The starting design was a 63-residue helical minibinder, modelled against a carrier domain-containing protein from Pseudanabaena.

Target sequence: MWVNQPINPDQFSQRPDLTNDEFLEGLYLSTENEFALAQKTVECCRRQLEKAYQVPTNKFYPNDSFLDIINLPNSDWDMLELVFALEETLGIDIGEEQVPNWTDKEMTLGKWIKEFISRVSQSSRVR

Starting binder: HERLYRITDAIVDARSEDVVREYLPGFDEEVIEEIVDAVETIESYPILWNDVGMAILFYERAQ

Here is the predicted structure of the unmutated complex.
Amino acid sequence: MWVNQPINPDQFSQRPDLTNDEFLEGLYLSTENEFALAQKTVECCRRQLEKAYQVPTNKFYPNDSFLDIINLPNSDWDMLELVFALEETLGIDIGEEQVPNWTDKEMTLGKWIKEFISRVSQSSRVR
Amino acid sequence: HERLYRITDAIVDARSEDVVREYLPGFDEEVIEEIVDAVETIESYPILWNDVGMAILFYERAQ
């Protein structure tokens, strides 16, 4: 994977498939509760990306830059839709302190998801 | 959520303090100034749009 160049949507279709289970293994989760949250979160995030770029979910990798994904031309994906989708999927209200910094140039999809799960596990609010 | 999107669009498209204050009546001054600073300094439209939208969302939830 070529990590030092901007992500190009046309190049995504040429990547090897990465299953949700393989994605989850890359997060190194500690508890069963974190795993259940992670499974739903990974599926939701990858589904939102597929919707935005019309690229199969199995083409998005934990090491993909979160900021580069958002800056792709013609992207329909936005953080508001992601937050709303996660709330609906997880059955919670997401507070500001639970959303990891998404504008950090070194933030990856995998790191963001792991940090989000950690914050939600420690302070989740059920609707 | 349609209202949040319309307000965010209007603020980001205008990039002006007057429009921010017009669309966010009753917001705390420090939040207004944070959003005004964003519209004046952030060049990337996707970054700006999302920064403004998230700021409005979470301010309104905290009320």

The binder sat mainly on its fourth helix, where Trp49, Asn50, Met54, Leu57 and Phe58 covered a largely hydrophobic patch that included the target's Met79, Leu80, Val83, Phe84, Val99 and Trp102. Its N-terminal end added His1, Leu4 and Tyr5. Around the edge, binder Tyr5 hydrogen-bonded to target Asp78 and Glu81, and binder Arg61 formed a salt bridge with target Glu87.

Every structure and effect on binding described here was computed, not measured.

## Trial 1: Asn50 to Phe

Binder Asn50, which hydrogen-bonded to the target's Met79 backbone and touched its Asp78 and Trp102, became Phe. The mutation was predicted to destabilize the complex. No reliable binding pose emerged, but a phenyl ring cannot replace an amide's hydrogen bond, which may explain the loss.

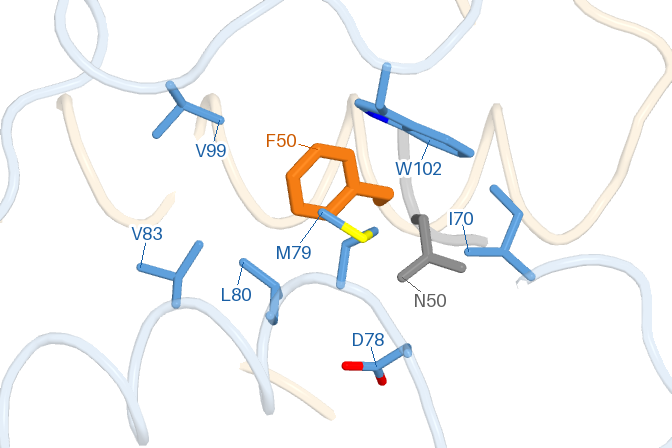
Asn50 to Phe, with the old side chain gray, the new one orange, and target residues including Asp78, Met79 and Trp102 blue. Only one of the repeated predictions is pictured each time, with dashes for its possible hydrogen bonds; only those that persist from model to model count as bonds in the text.

## Trial 2: Phe58 to Gln

Gln replaced binder Phe58, whose ring lay against target Gly95, Glu96 and Val99. This variant was a far poorer predicted binder than the parent, the best design so far. It could not be placed with confidence, perhaps because a flexible polar chain is a poor substitute for a flat ring.

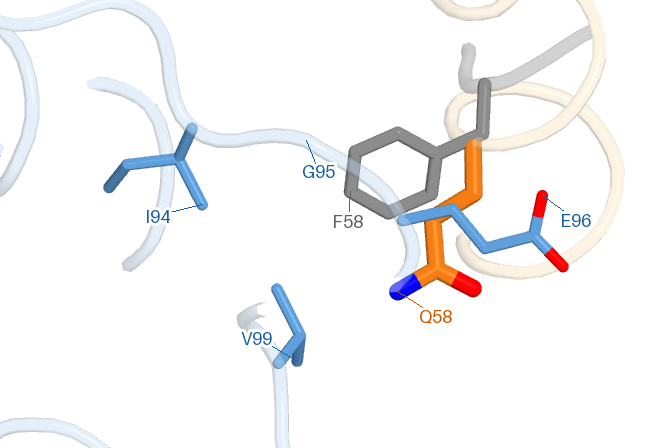
Phe58 to Gln beside target Ile94, Gly95, Glu96 and Val99.

## Trial 3: Trp49 to Tyr

Binder Trp49 rested on target Asp78 and Leu80 and was changed to Tyr. The design was predicted to bind worse. Tyr49 kept no consistent contact, suggesting that the smaller ring could not cover the same surface.

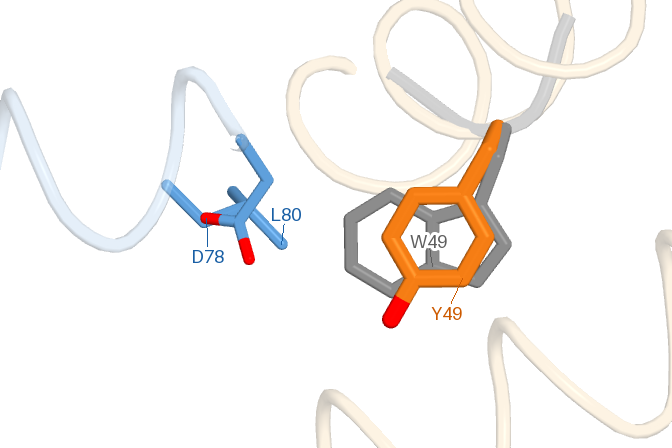
Trp49 to Tyr near target Asp78 and Leu80.

## Trial 4: Trp49 to Asn

The same Trp49, lying over target Asp78 and Leu80, next became Asn. This was expected to hurt badly. The binder's placement was uncertain, though the larger penalty would fit the loss of the entire aromatic surface.

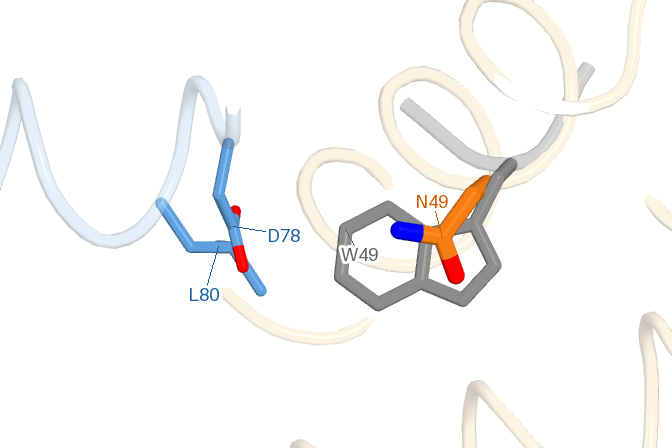
Trp49 to Asn with target Asp78 and Leu80.

## Trial 5: Arg15 to Gly

Arg15, in a binder loop with no lasting target contact, was mutated to Gly. Predicted binding was essentially unchanged, and the parent was kept. Gly15 did not engage the target either, so this side chain probably mattered little to the interface.

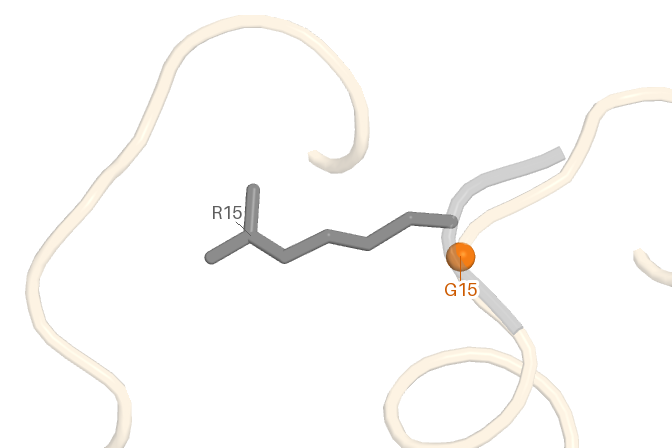
Arg15 to Gly, with no target residue near enough to draw.

## Trial 6: Ala55 to Lys

Lys replaced Ala55, which sat on the binder's fourth helix without steadily touching the target. The mutation was predicted to stabilize the complex, and this design became the parent.

Lys55 made no steady contact either. Elsewhere, binder Asn50 gained a hydrogen bond to the target's Trp77 backbone, while binder Met54 lost target Val99. A positive charge may suit this acidic target at a distance, but the contacts offered no direct explanation.

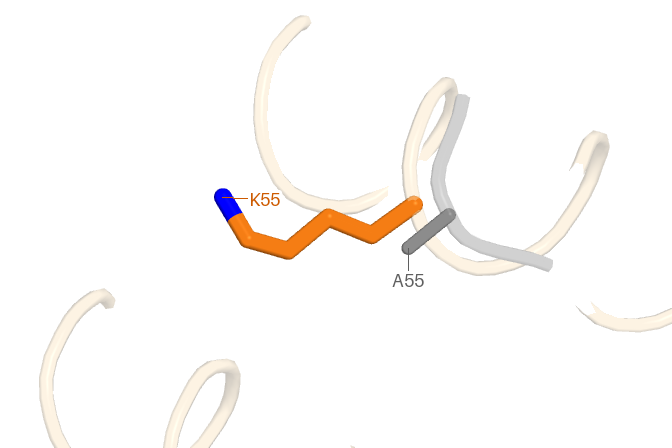
Ala55 to Lys, with no target residue within drawing range.

## Trial 7: Ile47 to Val

Binder Ile47, packed against target Leu67, was shortened to Val. The result was a better predicted binder, so Val47 was carried forward with Lys55.

Val47 only grazed target Leu67, Ile70, Asn71, Trp102 and Thr103. Along the helix, however, binder Asp51, Met54 and Phe58 picked up contacts with target Trp102, Val99 and Val83, respectively. Less bulk may have let the helix settle more snugly.

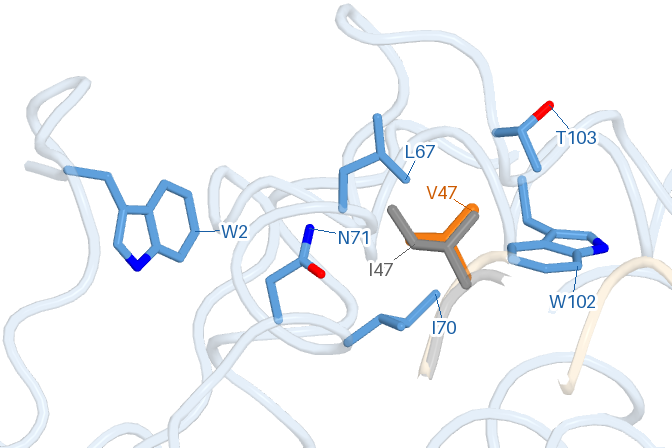
Ile47 to Val among target Leu67, Ile70, Asn71, Trp102 and Thr103.

## Trial 8: Asn50 to Phe

Phe was tried at binder position 50 in the new parent, where Asn hydrogen-bonded to the backbone of target Trp77 and Met79. The variant was predicted to bind much worse. The ring touched target Met79, Leu80 and Trp102, but the hydrogen bonds vanished and binder Met54, Leu57 and Phe58 each lost some packing. Its bulk probably disturbed the seating of the helix.

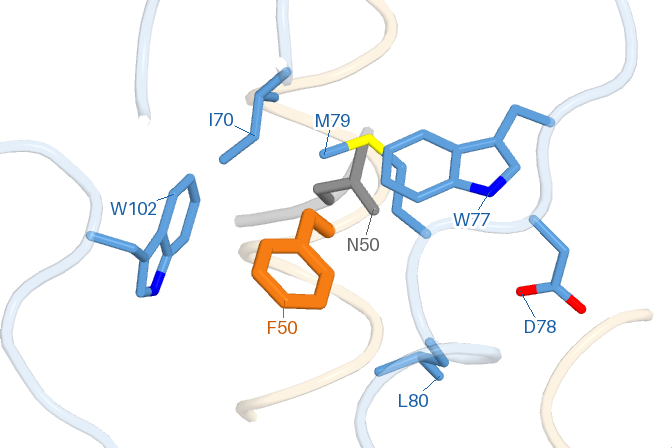
Asn50 to Phe near target Trp77, Met79, Leu80 and Trp102.

## Trial 9: Met54 to Gly

Binder Met54, nestled among target Met79, Leu80, Val83 and Val99, became Gly. This was predicted to destabilize the complex severely. Gly54 merely brushed target Leu80, and binder Phe58 lost target Ile94. The mutation likely left a hole in the hydrophobic centre of the interface, and glycine may also have loosened the helix.

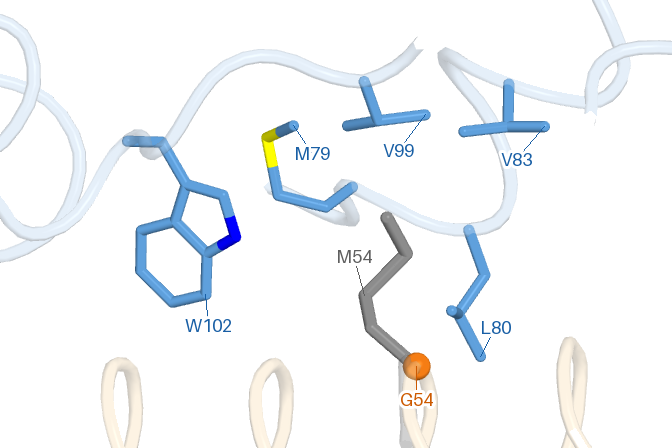
Met54 to Gly amid target Met79, Leu80, Val83 and Val99.

## Trial 10: Asn50 to Phe, Asp51 to Tyr

Binder Asn50, bonded to the target backbone, became Phe, while its neighbour Asp51, touching target Trp102, became Tyr. The pair was expected to hurt.

Both rings met target Trp102, and binder Lys55 gained a salt bridge with target Glu96, but Asn50's hydrogen bonds were gone. The penalty was milder than for Phe50 alone in this parent, so Tyr51 seemed to compensate in part.

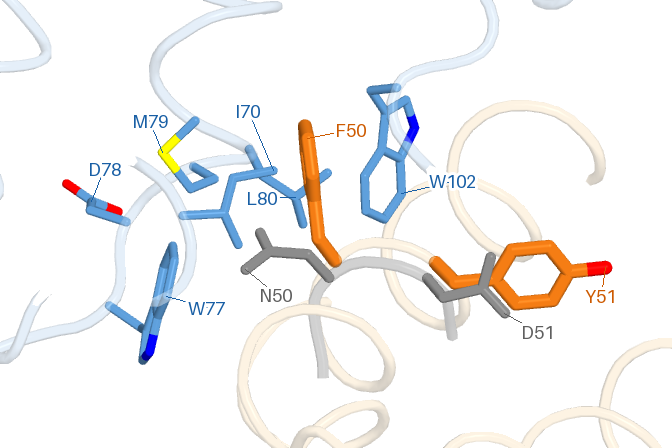
Asn50 to Phe and Asp51 to Tyr beside target Met79, Leu80 and Trp102.

## Trial 11: Val47 to Glu, Phe58 to Asp

Glu replaced the binder's lightly engaged Val47, and Asp replaced its Phe58, which covered target Val83, Ile94, Gly95, Glu96 and Val99. The design was expected to be a far weaker binder. It had no dependable pose. Lost packing and repulsion from an acidic target were both plausible causes, and the mutations' shares could not be separated.

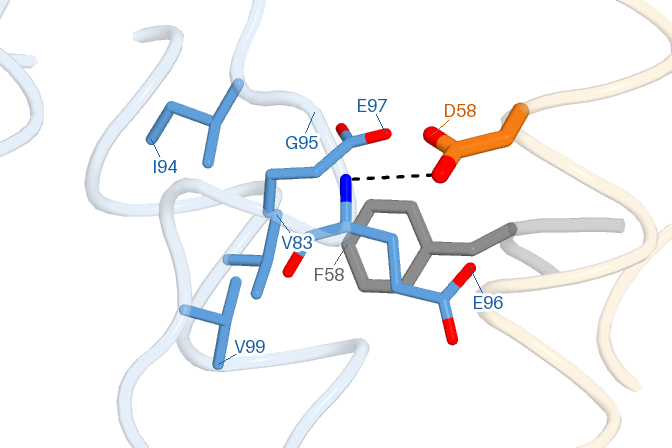
Phe58 to Asp near target Val83, Ile94, Glu96, Glu97 and Val99.

## Trial 12: Tyr5 to Val

On the binder's first helix, Tyr5 hydrogen-bonded to target Asp78 and leaned on target Leu80. Changing it to Val gave a poorer predicted binder. Val5 scarcely reached Asp78, and binder Leu4 lost Leu80. Binder His1 took up contacts with both target residues, apparently without making up for the missing ring and hydroxyl.

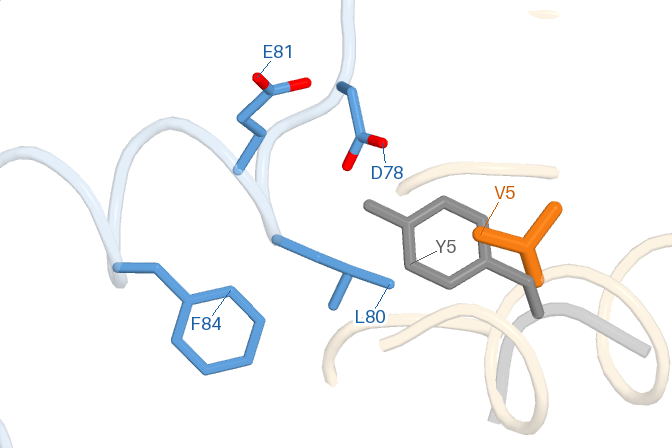
Tyr5 to Val with target Asp78, Leu80, Glu81 and Phe84.

## Trial 13: Asn50 to Asp

Binder Asn50, partner to the backbone of target Trp77 and Met79, became the similarly shaped Asp. The variant was predicted to bind worse. Asp50 kept the bond to Met79 but lost that to Trp77, and placed a negative charge near target Asp78. The site likely favors a neutral amide, which can donate hydrogen bonds as well as accept them.

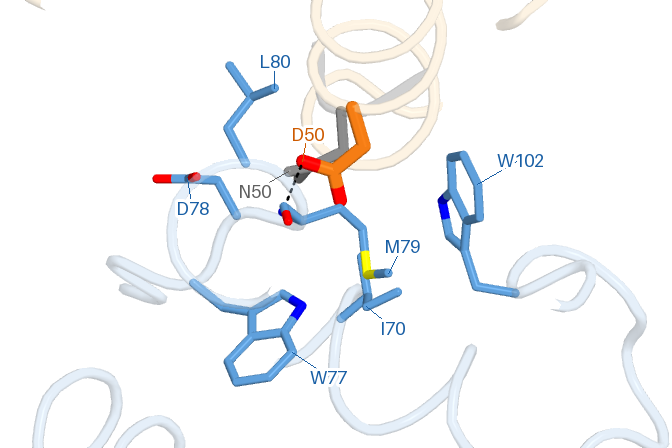
Asn50 to Asp beside target Trp77, Asp78, Met79 and Trp102.

## Trial 14: Leu4 to Ile, Trp49 to Phe

Binder Leu4, touching target Leu80, became Ile, and binder Trp49, on target Asp78 and Leu80, became Phe. Together they were predicted to destabilize the complex. Ile4 retained its contact, whereas Phe49 had no steady hold. That echoed Tyr49 and pointed toward the smaller ring, although Ile4 was never tested alone.

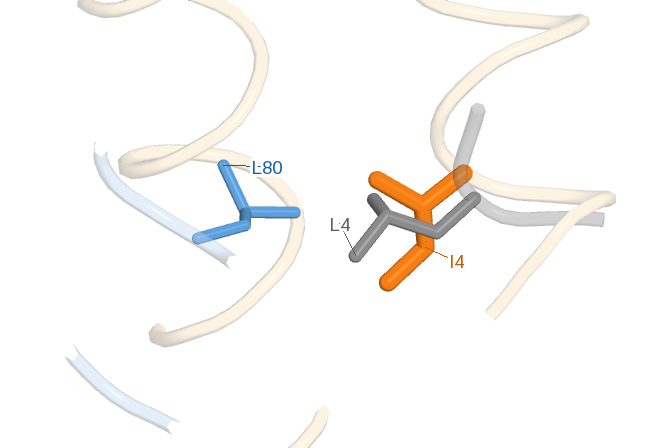
Leu4 to Ile next to target Leu80.

## Trial 15: Pro46 to Ser, Phe58 to Tyr

Ser replaced binder Pro46, which touched target Ile70, and Tyr replaced binder Phe58, which lay on target Val83, Ile94 to Glu96, and Val99. This design was expected to be a stronger binder, and both mutations joined the parent.

Ser46 still touched Ile70. Tyr58 kept the ring's packing except at Val83 and added a hydrogen bond to the target's Ile94 backbone. That bond was a plausible source of the gain, but neither mutation was isolated.

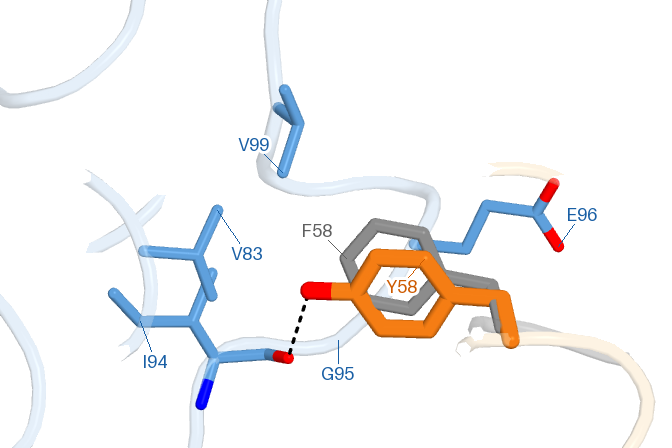
Phe58 to Tyr alongside target Val83, Ile94, Gly95, Glu96 and Val99.

## Trial 16: Asn50 to Phe

In this parent, binder Asn50 still held the backbone of target Trp77 and Met79, and it was changed to Phe. The mutation was expected to hurt greatly. No trustworthy pose resulted, consistent with a continuing need for a compact hydrogen-bonding residue here.

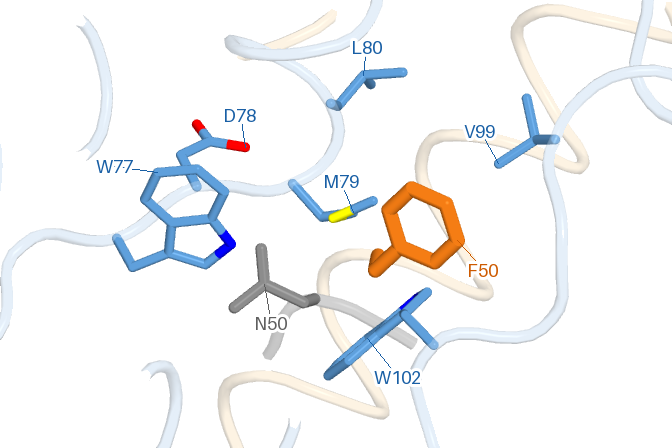
Asn50 to Phe among target Trp77, Asp78, Met79 and Trp102.

## Trial 17: Ser46 to Lys, Trp49 to Asn

Binder Ser46, against target Ile70, became Lys, and binder Trp49, over target Asp78 and Leu80, became Asn. A much poorer predicted binder resulted. Lys46 kept Ile70 and hydrogen-bonded to the target's Leu72 backbone, but Asn49 made no lasting contact and binder Asn50 lost its bond to target Trp77. Removing the indole ring probably outweighed anything Lys46 added.

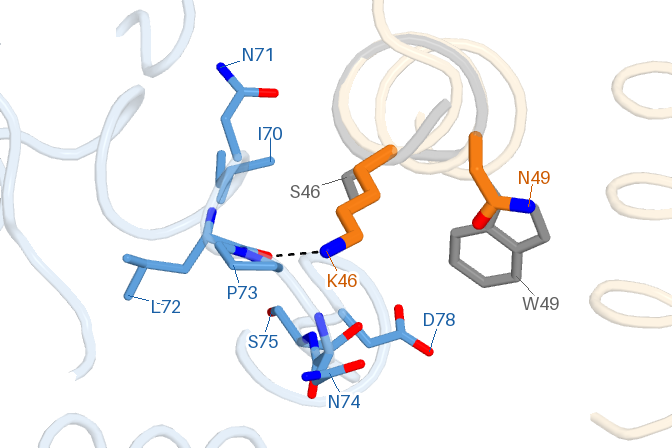
Ser46 to Lys and Trp49 to Asn near target Ile70, Leu72 and Asp78.

## Trial 18: Tyr58 to Gln

Binder Tyr58, bonded to target Ile94 and lying across target Gly95, Glu96 and Val99, was mutated to Gln. The design was predicted to bind far worse. Gln58 touched only Glu96. As in trial 2, hydrogen-bonding capacity seemed to be of little use without the ring.

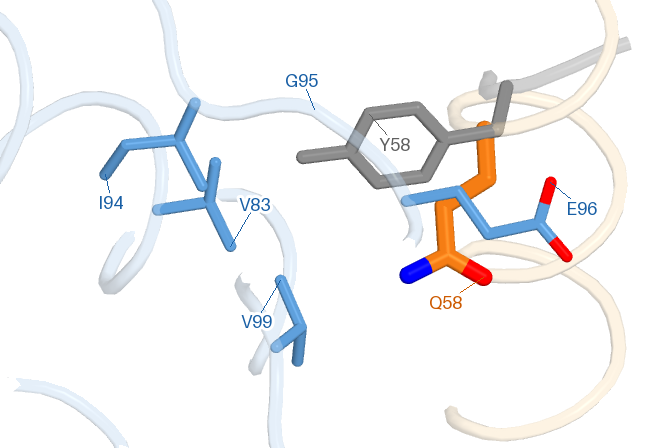
Tyr58 to Gln with target Ile94, Gly95, Glu96 and Val99.

## Trial 19: Trp49 to Asn

Binder Trp49, covering target Asp78 and Leu80, became Asn with Ser46 left in place. This was predicted to destabilize the complex sharply. Asn49 found no steady partner, and binder Tyr58 lost its packing on target Ile94. The missing indole alone thus appeared sufficient to explain the large loss in trial 17.

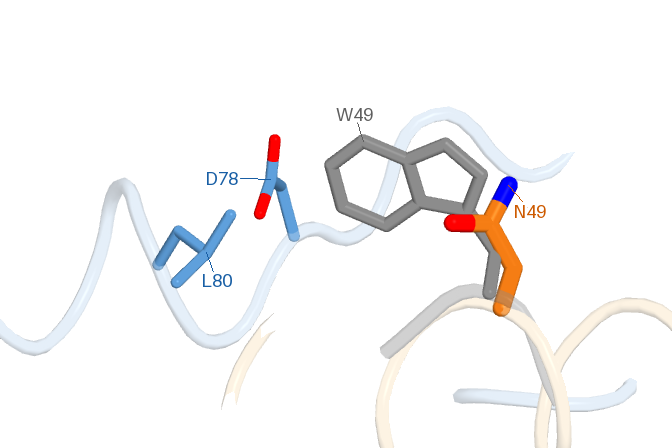
Trp49 to Asn beside target Asp78 and Leu80.

## The best design and what the target wants

The best design came from trial 15 and carried Pro46 to Ser, Ile47 to Val, Ala55 to Lys and Phe58 to Tyr. It was predicted to bind far better than the starting design, with a confidently modelled interface.

Final binder: HERLYRITDAIVDARSEDVVREYLPGFDEEVIEEIVDAVETIESYSVLWNDVGMKILYYERAQ

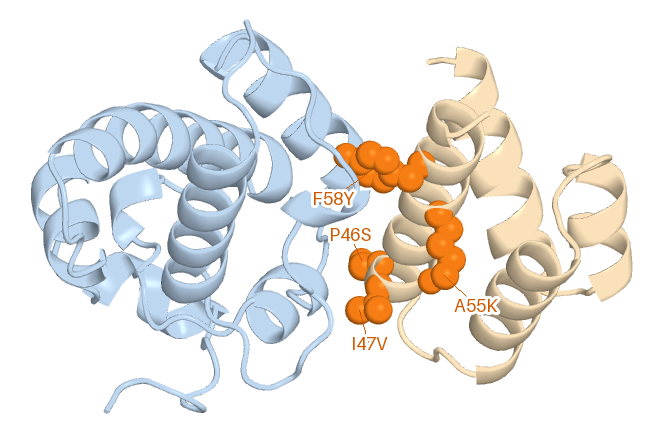
The whole final complex, with the target pale blue, the binder pale orange, and side chains that differ from the start as orange spheres.

The predictions favored a binder whose fourth helix covered the target's hydrophobic patch and hydrogen-bonded to the loop backbone around it. That meant a large indole at position 49, a small neutral amide at 50, a long hydrophobic side chain at 54 and an aromatic ring at 58. Tyr5 supported these from the first helix, while Leu57 and Arg61 made contacts whose importance went untested. The models also preferred Val over Ile at 47, Lys over Ala at 55, and Ser46 paired with Tyr58.

The changes to avoid, by these predictions, were shrinking binder positions 5, 49 or 54, removing the ring at 58, and putting bulk or negative charge at 50, close to the target's Asp78.